The target was a helix-turn-helix domain-containing protein from the Terrabacteria group.

Its sequence: MTRPSAPMDPLDVAVAAFSSRLRLDILSALARSPGSTAQQLAAELGVIRSTLGVNLRALEAAGVVLADDPSADRSGRRLRYRMNLAAYEGAVAAIRRLIA

The binder was a nanobody, which began as: EVQVVESGGGLVQPGGSLRLSCAASGFTSDDSTLRIGWYRQAPGNQHERVAIINRYGYTDYPDSVKGRFTISRDNAKNTGYLQMNSLKSEDTAVYYCATSFETDDGDVDNYWGQGTQVTVSS

The predicted pose of the binder on its target:
């Protein structure tokens, strides 16, 4: 992929973000502890890092998870993840509209 | 080896604009898509994120710069940009670019440039 993707339709976001138990567990963990590294999430959820990484990338592609480097001295090489609450809320609202 | 170089800083009047560039080189290009972050630090202050763009094009900004700063990238040139409009004296800082790409399972290596000074004063 050589250029940024356009934002997904909110219902497609919901399918990508909510389609597996692990993805829901990642979102729940980030809601409890914003700013977790991939290593911390993998340890918390009891999965190997490669499996976590695939799911984090899918959540990033859907826009419901963002990654940042808050290192004050620029010495760290680990990104920290948090929920994009606006994208999450949009995905939930899309489901409500579809099913209601 | 990976190198990250910022450019485009300088002295500008309040209300002015600057465009910063972030050139990344020295990485394997087969499967990398740049994730780019812009950060700033003024003397005595904590390091502050001012813009990120993930590998899929999603962007995020803190309220302090939202609507004034725009991050973008050109993956063909491995270059990121930060367009800064309506600059204020509070925006005076050294601006750093960080780029990242996957290097192994679950980890993402993040590389920092040396910084470029932006000074907003009348």
């Amino acid at each position: 992929m050589t250029r940024p993707s356009a934002p997904m339709d909110p219902l497609d976001v919901a399918v990508a973000a909510f389609s597996s138990r692990l993805r829901l567990d990642i979102l729940s963990a980030l809601a409890r502890s914003p700013g977790s590294t991939a290593q911390q999430l993998a340890a918390e959820l009891g999965v190997i890092r490669s499996t976590l990484g695939v799911n984090l990338r899918a959540l990033e592609a859907a826009g419901v998870v963002l990654a940042d480097d808050p290192s004050a001295d620029r010495s760290g090489r680990r990104l920290r993840y948090r929920m994009n609450l606006a994208a999450y809320e949009g995905a939930v609202a899309a489901i409500r509209r579809l099913i209601a | 080896e990976v190198q990250v170089v910022e450019s485009g800083g300088g002295l500008v009047q309040p209300g002015g604009s600057l465009r910063l560039s972030c050139a990344a080189s020295g990485f394997t290009s087969d499967d990398s898509t740049l994730r780019i972050g812009w950060y700033r630090q003024a003397p005595g202050n904590q390091h502050e994120r001012v813009a990120i763009i993930n590998r899929y094009g999603y962007t995020d900004y803190p309220d302090s710069v939202k609507g004034r700063f725009t991050i973008s990238r050109d993956n063909a040139k491995n270059t990121g940009y930060l367009q800064m409009n309506s600059l204020k004296s509070e925006d005076t800082a050294v601006y750093y670019c960080a780029t990242s790409f996957e290097t192994d399972d679950g980890d993402v290596d993040n590389y920092w440039g040396q910084g470029t000074q932006v000074t907003v004063s009348s």

The site spanned target helices bearing Arg49, Arg57 and Glu60, strands bearing Leu66 and Arg82, and the loop from Asp68 to Leu79. Numbering is sequential along each chain and follows no antibody scheme. Every structure and every effect on binding below was a computer model's judgment, and none was measured.

With Tyr58→Glu in CDR2, the first mutant was predicted to rank far below the starting design, which remained the incumbent, or best so far. The tyrosine had rested against target Ala62 and Gly63. The mutant could not be placed reliably, but those uncharged residues plausibly offered a carboxylate nothing in return for shedding water.

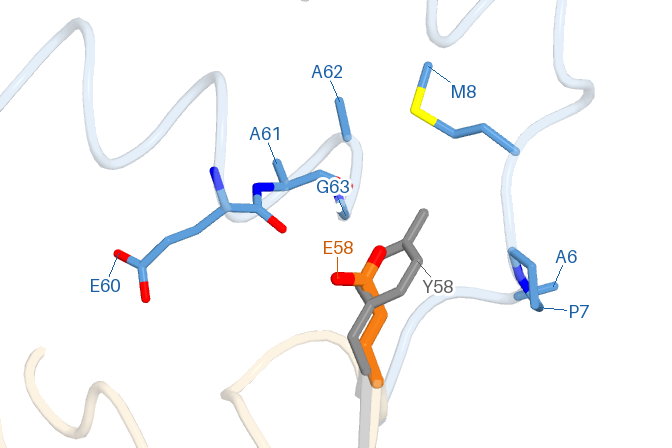
Tyr58→Glu laid onto the earlier pose near target Ala62 and Gly63, with the old side chain gray, the new one orange and the target blue. These views use one predicted model apiece and draw its polar contacts as dashes; the description keeps to bonds found in a majority of the models.

Predicted affinity for the Arg35→Tyr and Asn110→Asp mutant fell sharply. In CDR1, Arg35 had formed a salt bridge with target Glu60; in CDR3, Asn110 had hydrogen-bonded to target Asp69. No dependable pose emerged, and the pairing left each swap's share unknown.

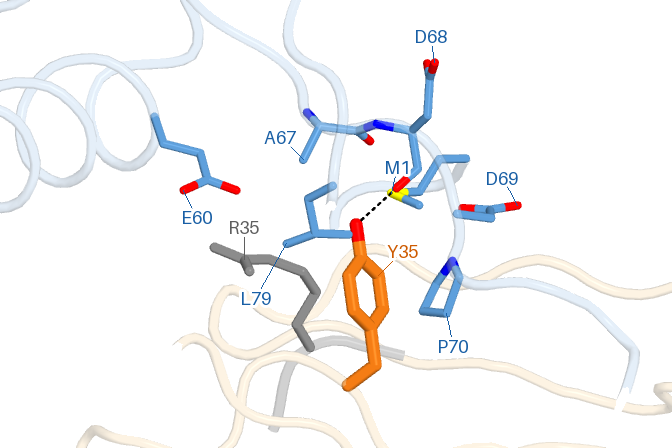
Arg35→Tyr near target Glu60, Ala67 and Leu79.

The Asp60→Lys mutant's computed affinity decreased greatly. This CDR2 aspartate had lain against target Leu66 and paired with target Arg82. The new arrangement was uncertain, but lysine probably turned attraction into repulsion.

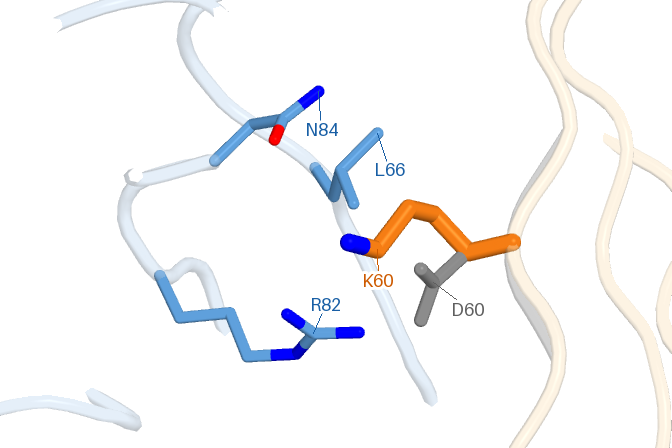
Asp60→Lys laid onto the earlier pose, beside target Leu66 and Arg82.

In the Arg55→Met and Tyr56→Leu mutant, modelled recognition of the target was much poorer. Within CDR2, Arg55 had sat near the like charge of target Arg57, while Tyr56 had covered target Glu60 and Ala61. Any relief of repulsion was apparently outweighed, though no trustworthy structure showed how.

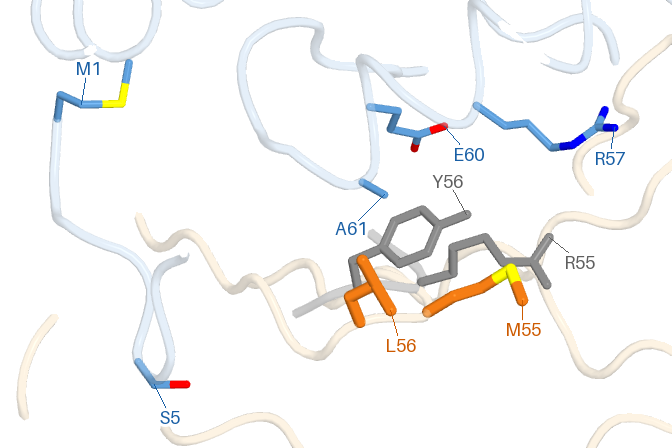
Arg55→Met and Tyr56→Leu near target Arg57, Glu60 and Ala61.

With Ile52→Phe and Gly106→Leu, the binder was expected to rank below the incumbent. Ile52 in CDR2 had leaned on target Leu66, and Gly106 in CDR3 had grazed target Arg49 and Gly53. Either larger side chain might have crowded the interface, but the pose was unresolved.

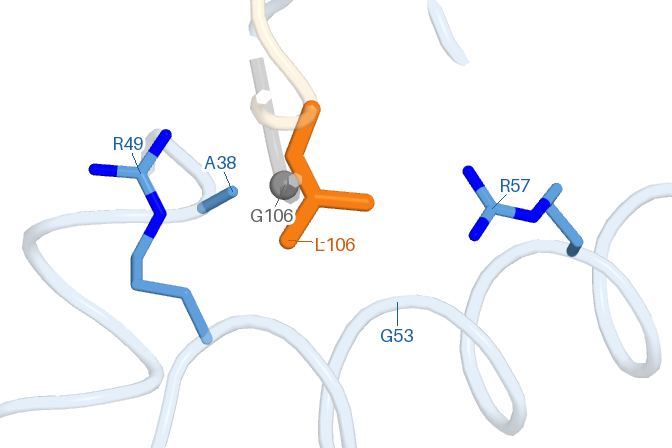
Gly106→Leu near target Arg49 and Gly53.

Once Glu102→Met and Tyr111→Gly were in CDR3, predicted affinity was far lower. The swaps removed, respectively, a charge paired with target Arg57 and a ring lying against target Arg77. Either loss could have mattered, and the mutant found no convincing placement.

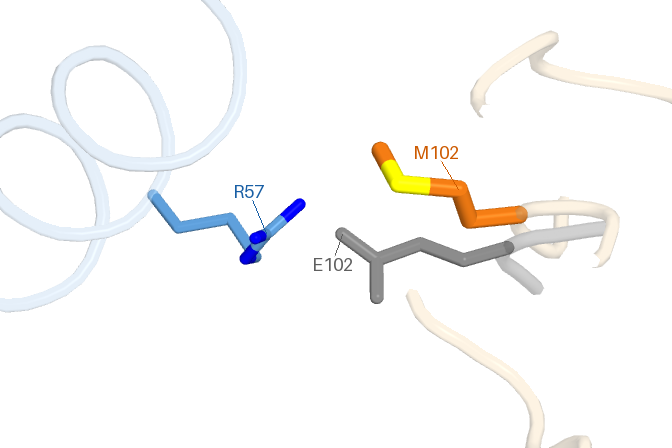
Glu102→Met laid onto the earlier pose, beside target Arg57.

Predicted affinity for the Tyr56→Phe mutant went down. Phenylalanine kept the ring that had covered target Glu60 and Ala61, so the hydroxyl seemed to matter. The old contacts did not explain why, and the new ones were uncertain.

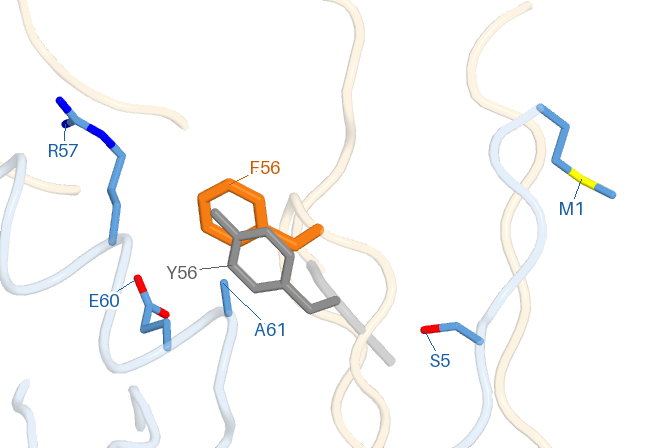
Tyr56→Phe near target Ser5, Glu60 and Ala61.

The Ile52→Met mutant's modelled affinity decreased. No reliable pose was obtained, but compact, branched isoleucine may have fitted target Leu66 better than a longer, flexible chain. Being hydrophobic was apparently not enough.

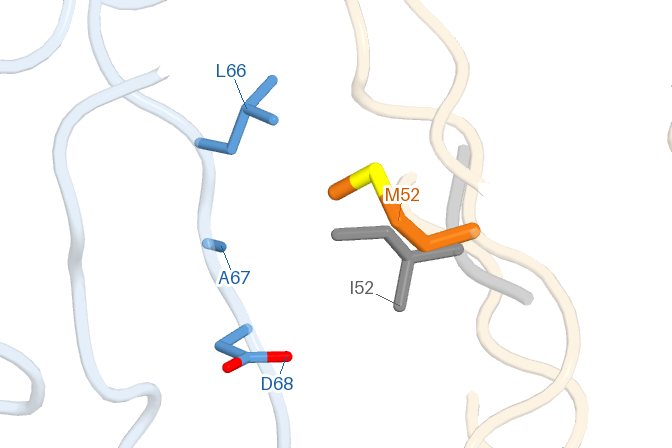
Ile52→Met near target Leu66, Ala67 and Asp68.

In the Arg35→Tyr and Tyr58→Val mutant, predicted recognition was far better, and it became the incumbent. Binder position 35 gave up its salt bridge to target Glu60, kept target Leu79 and added packing against target Ala67. Val58 still met target Gly63 but no longer Ala62. Elsewhere, binder Thr59 and Arg73 reached target Pro4 and Thr2, respectively, and binder Asn110 settled against target Asp69. A ring plausibly suited the nonpolar alanine and leucine, although neither swap could be credited alone.

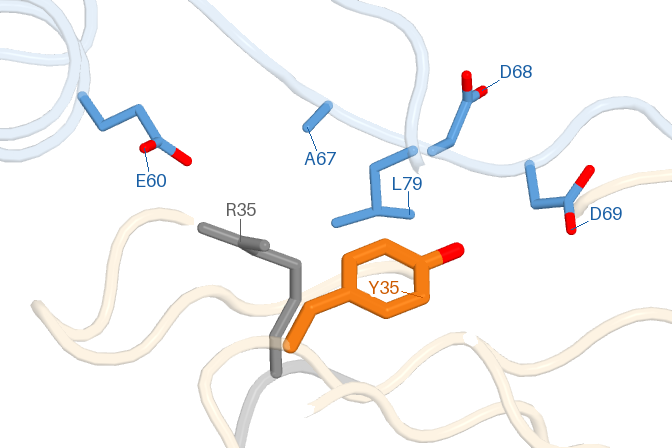
Arg35→Tyr among target Glu60, Ala67 and Leu79.

With Asp60→Asn, the binder was predicted to rank far below this new incumbent. Asparagine still touched target Leu66, but a hydrogen bond replaced the salt bridge to target Arg82. The recent contacts with target Thr2 and Pro4 vanished, although binder Asp109 paired with target Arg78. Together with the lysine result, this suggested that position 60 needed its negative charge.

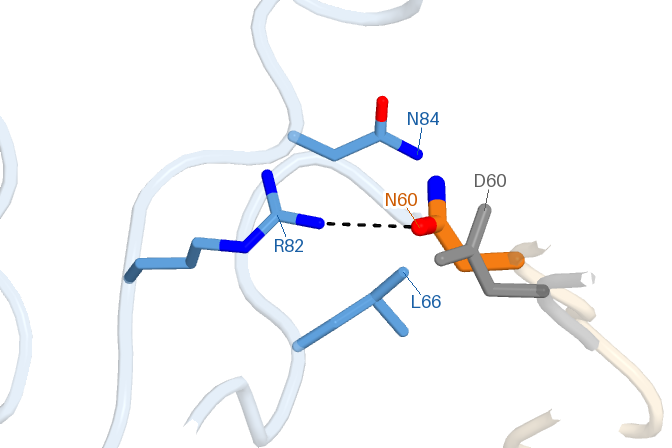
Asp60→Asn beside target Leu66 and Arg82.

Once Tyr56→Arg was in the sequence, computed affinity was much lower. The incumbent's tyrosine had lain across target Arg57, Glu60 and Ala61, with a backbone hydrogen bond to target Ser5. The mutant's placement was unclear; losing the ring and bringing a positive charge near target Arg57 were both plausible costs.

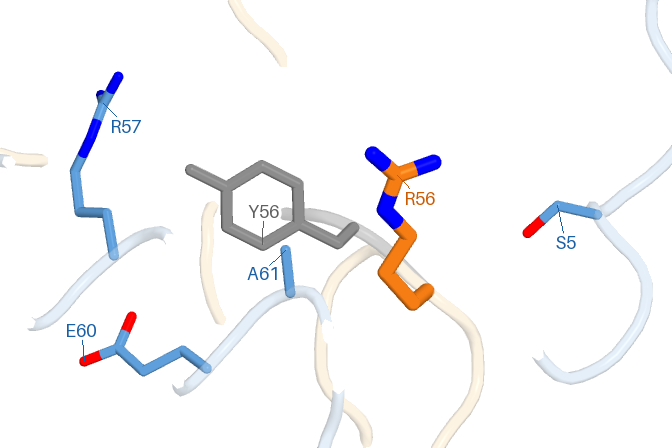
Tyr56→Arg near target Arg57, Glu60 and Ala61.

Predicted affinity for the Tyr35→Phe and Tyr56→Ile mutant dropped steeply, and no credible pose emerged. One swap took the hydroxyl from the ring over target Ala67 and Leu79, and the other removed the ring over target Glu60 and Ala61. Position 56 had already seemed sensitive, but the effects could not be separated.

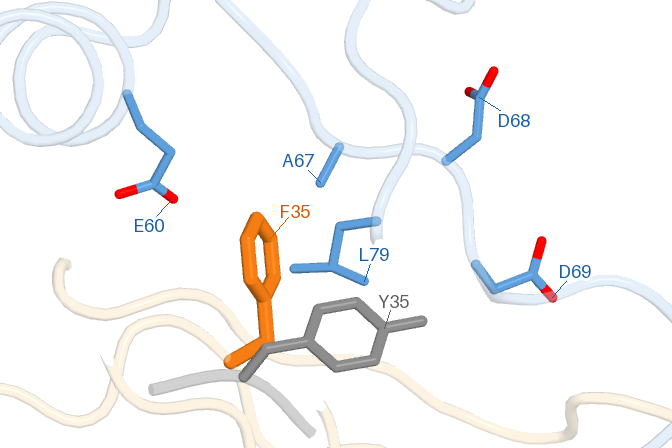
Tyr35→Phe near target Ala67 and Leu79.

The Ser100→Thr and Asp105→Pro mutant's computed affinity decreased greatly. In CDR3, position 100 exchanged a faint contact with target Leu79 for one with Pro70. Position 105, which had only brushed target Arg49, now made a backbone hydrogen bond to it and pressed against it and target Gly53. However, the whole binder shifted, breaking framework hydrogen bonds from Tyr39 to target Asp69 and from Gln41 to target Arg74. Local gains may have come at the expense of the wider fit.

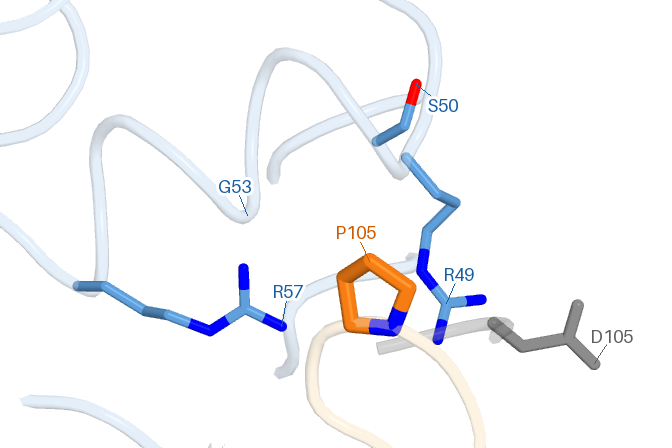
Asp105→Pro near target Arg49 and Gly53, with the old binder laid onto the new pose.

In the Asp107→Thr mutant, modelled recognition was far poorer. This CDR3 aspartate had formed salt bridges with target Arg49 and Arg78, whereas threonine merely rested on Arg78. Contacts with the target's N-terminus also disappeared. A small neutral side chain probably offered too little to replace the charge pairing.

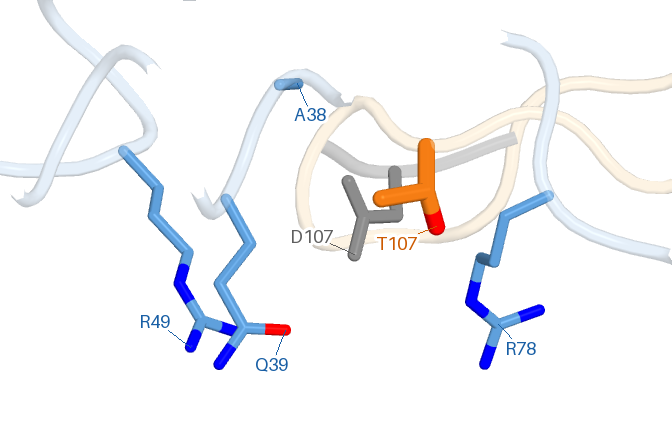
Asp107→Thr near target Arg49 and Arg78.

With Asn110→Asp alone, the binder was expected to rank far below the incumbent. The asparagine had hydrogen-bonded to target Asp69 and paired its backbone with that of target Arg77. Although the mutant's pose was unreliable, replacing a hydrogen-bond donor with an acid beside another acid likely caused repulsion. That could also explain the earlier result when this swap accompanied Arg35→Tyr.

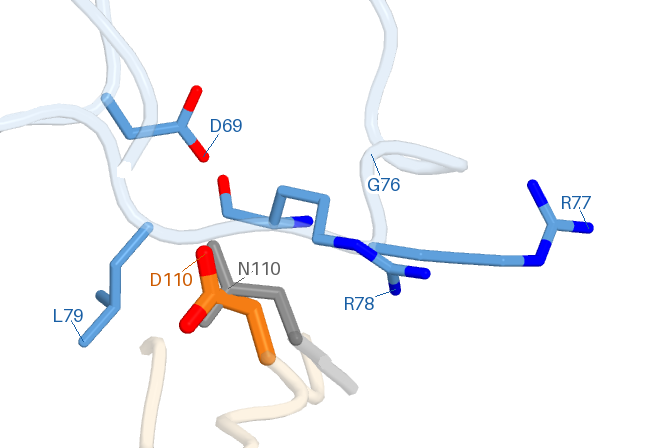
Asn110→Asp near target Asp69 and Arg77.

Once Asp105→Tyr was in the sequence, predicted affinity was lower. A glancing contact with target Arg49 became a backbone hydrogen bond, but the ring found no packing partner. Contacts with target Thr2 and Pro4 were lost elsewhere, and the local change did not explain the decline.

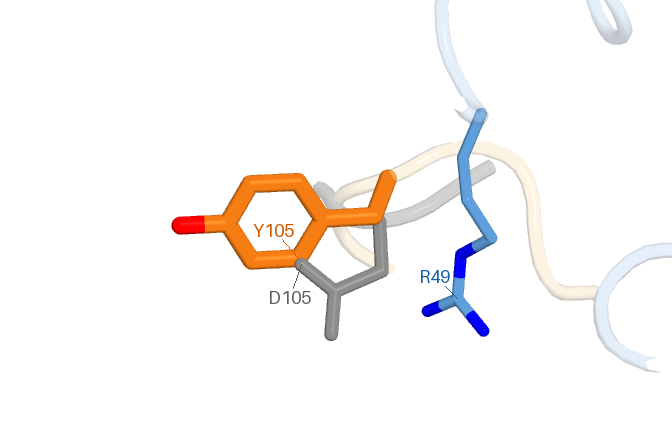
Asp105→Tyr beside target Arg49.

Predicted affinity for the Gly57→Trp mutant stayed about the same, so the incumbent stood. This CDR2 glycine had skimmed target Pro4 and Ser5, while tryptophan lay along target Met1 through Pro4. Binder Tyr56, Thr59 and Arg73 lost their own contacts with the N-terminus, so gains and losses perhaps cancelled.

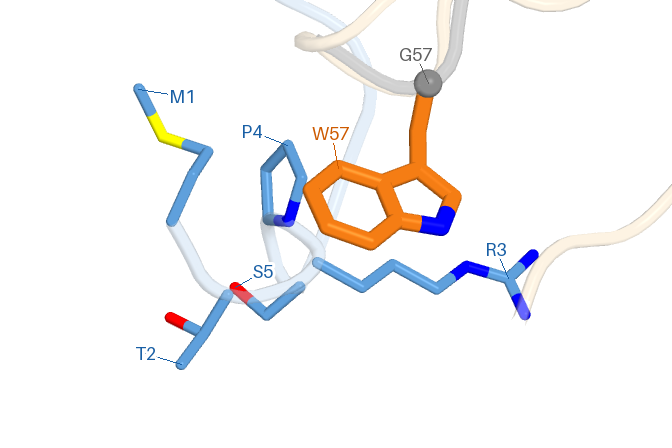
Gly57→Trp beside target Met1 through Ser5.

The Asp107→Trp mutant's computed affinity increased, and it became the incumbent. Tryptophan surrendered the salt bridges to target Arg49 and Arg78 but lay against both residues and reached target Ala38 and Gln39. Binder Asp105 took over the pairing with target Arg78, and binder Val108 gained a backbone hydrogen bond with target Leu79. Broad aromatic rings stack well on arginines, which may explain why tryptophan compensated for the lost charge where threonine had not.

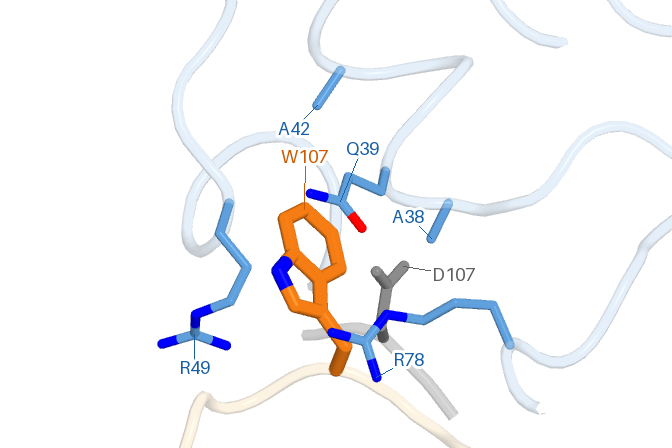
Asp107→Trp among target Ala38, Gln39, Arg49 and Arg78.

The best design overall carried Arg35→Tyr, Tyr58→Val and Asp107→Trp, and was predicted to bind far better than the start.

Its sequence: EVQVVESGGGLVQPGGSLRLSCAASGFTSDDSTLYIGWYRQAPGNQHERVAIINRYGVTDYPDSVKGRFTISRDNAKNTGYLQMNSLKSEDTAVYYCATSFETDDGWVDNYWGQGTQVTVSS

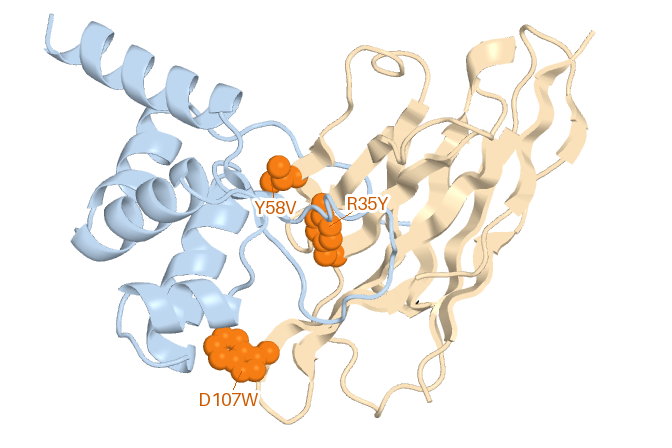
The whole final complex, with the target pale blue, the binder pale orange and the side chains changed from the start as orange spheres.

Against this target, the predictions favored aromatic side chains in particular places: binder Tyr35 over target Ala67 and Leu79, Tyr56 over target Glu60 and Ala61, and Trp107 against target Arg49 and Arg78. Tyr35, which ended up also hydrogen-bonding to the backbone of target Ala67, was favored in company with a small, nonpolar Val58. Around target Leu66, the predictions preferred a branched Ile52 and a negative Asp60 facing target Arg82. Beside target Asp69 they preferred neutral Asn110, while the untested framework residues Tyr39, Tyr96 and Trp112 held the same target loop.

They disfavored an acid at binder position 58 or 110, loss of the charge at 60, methionine at 52, tyrosine at 105, threonine at 107 and every replacement tried for Tyr56. Extra contacts alone were a poor guide to predicted affinity, since a gain in one place could come with losses across the rest of the interface.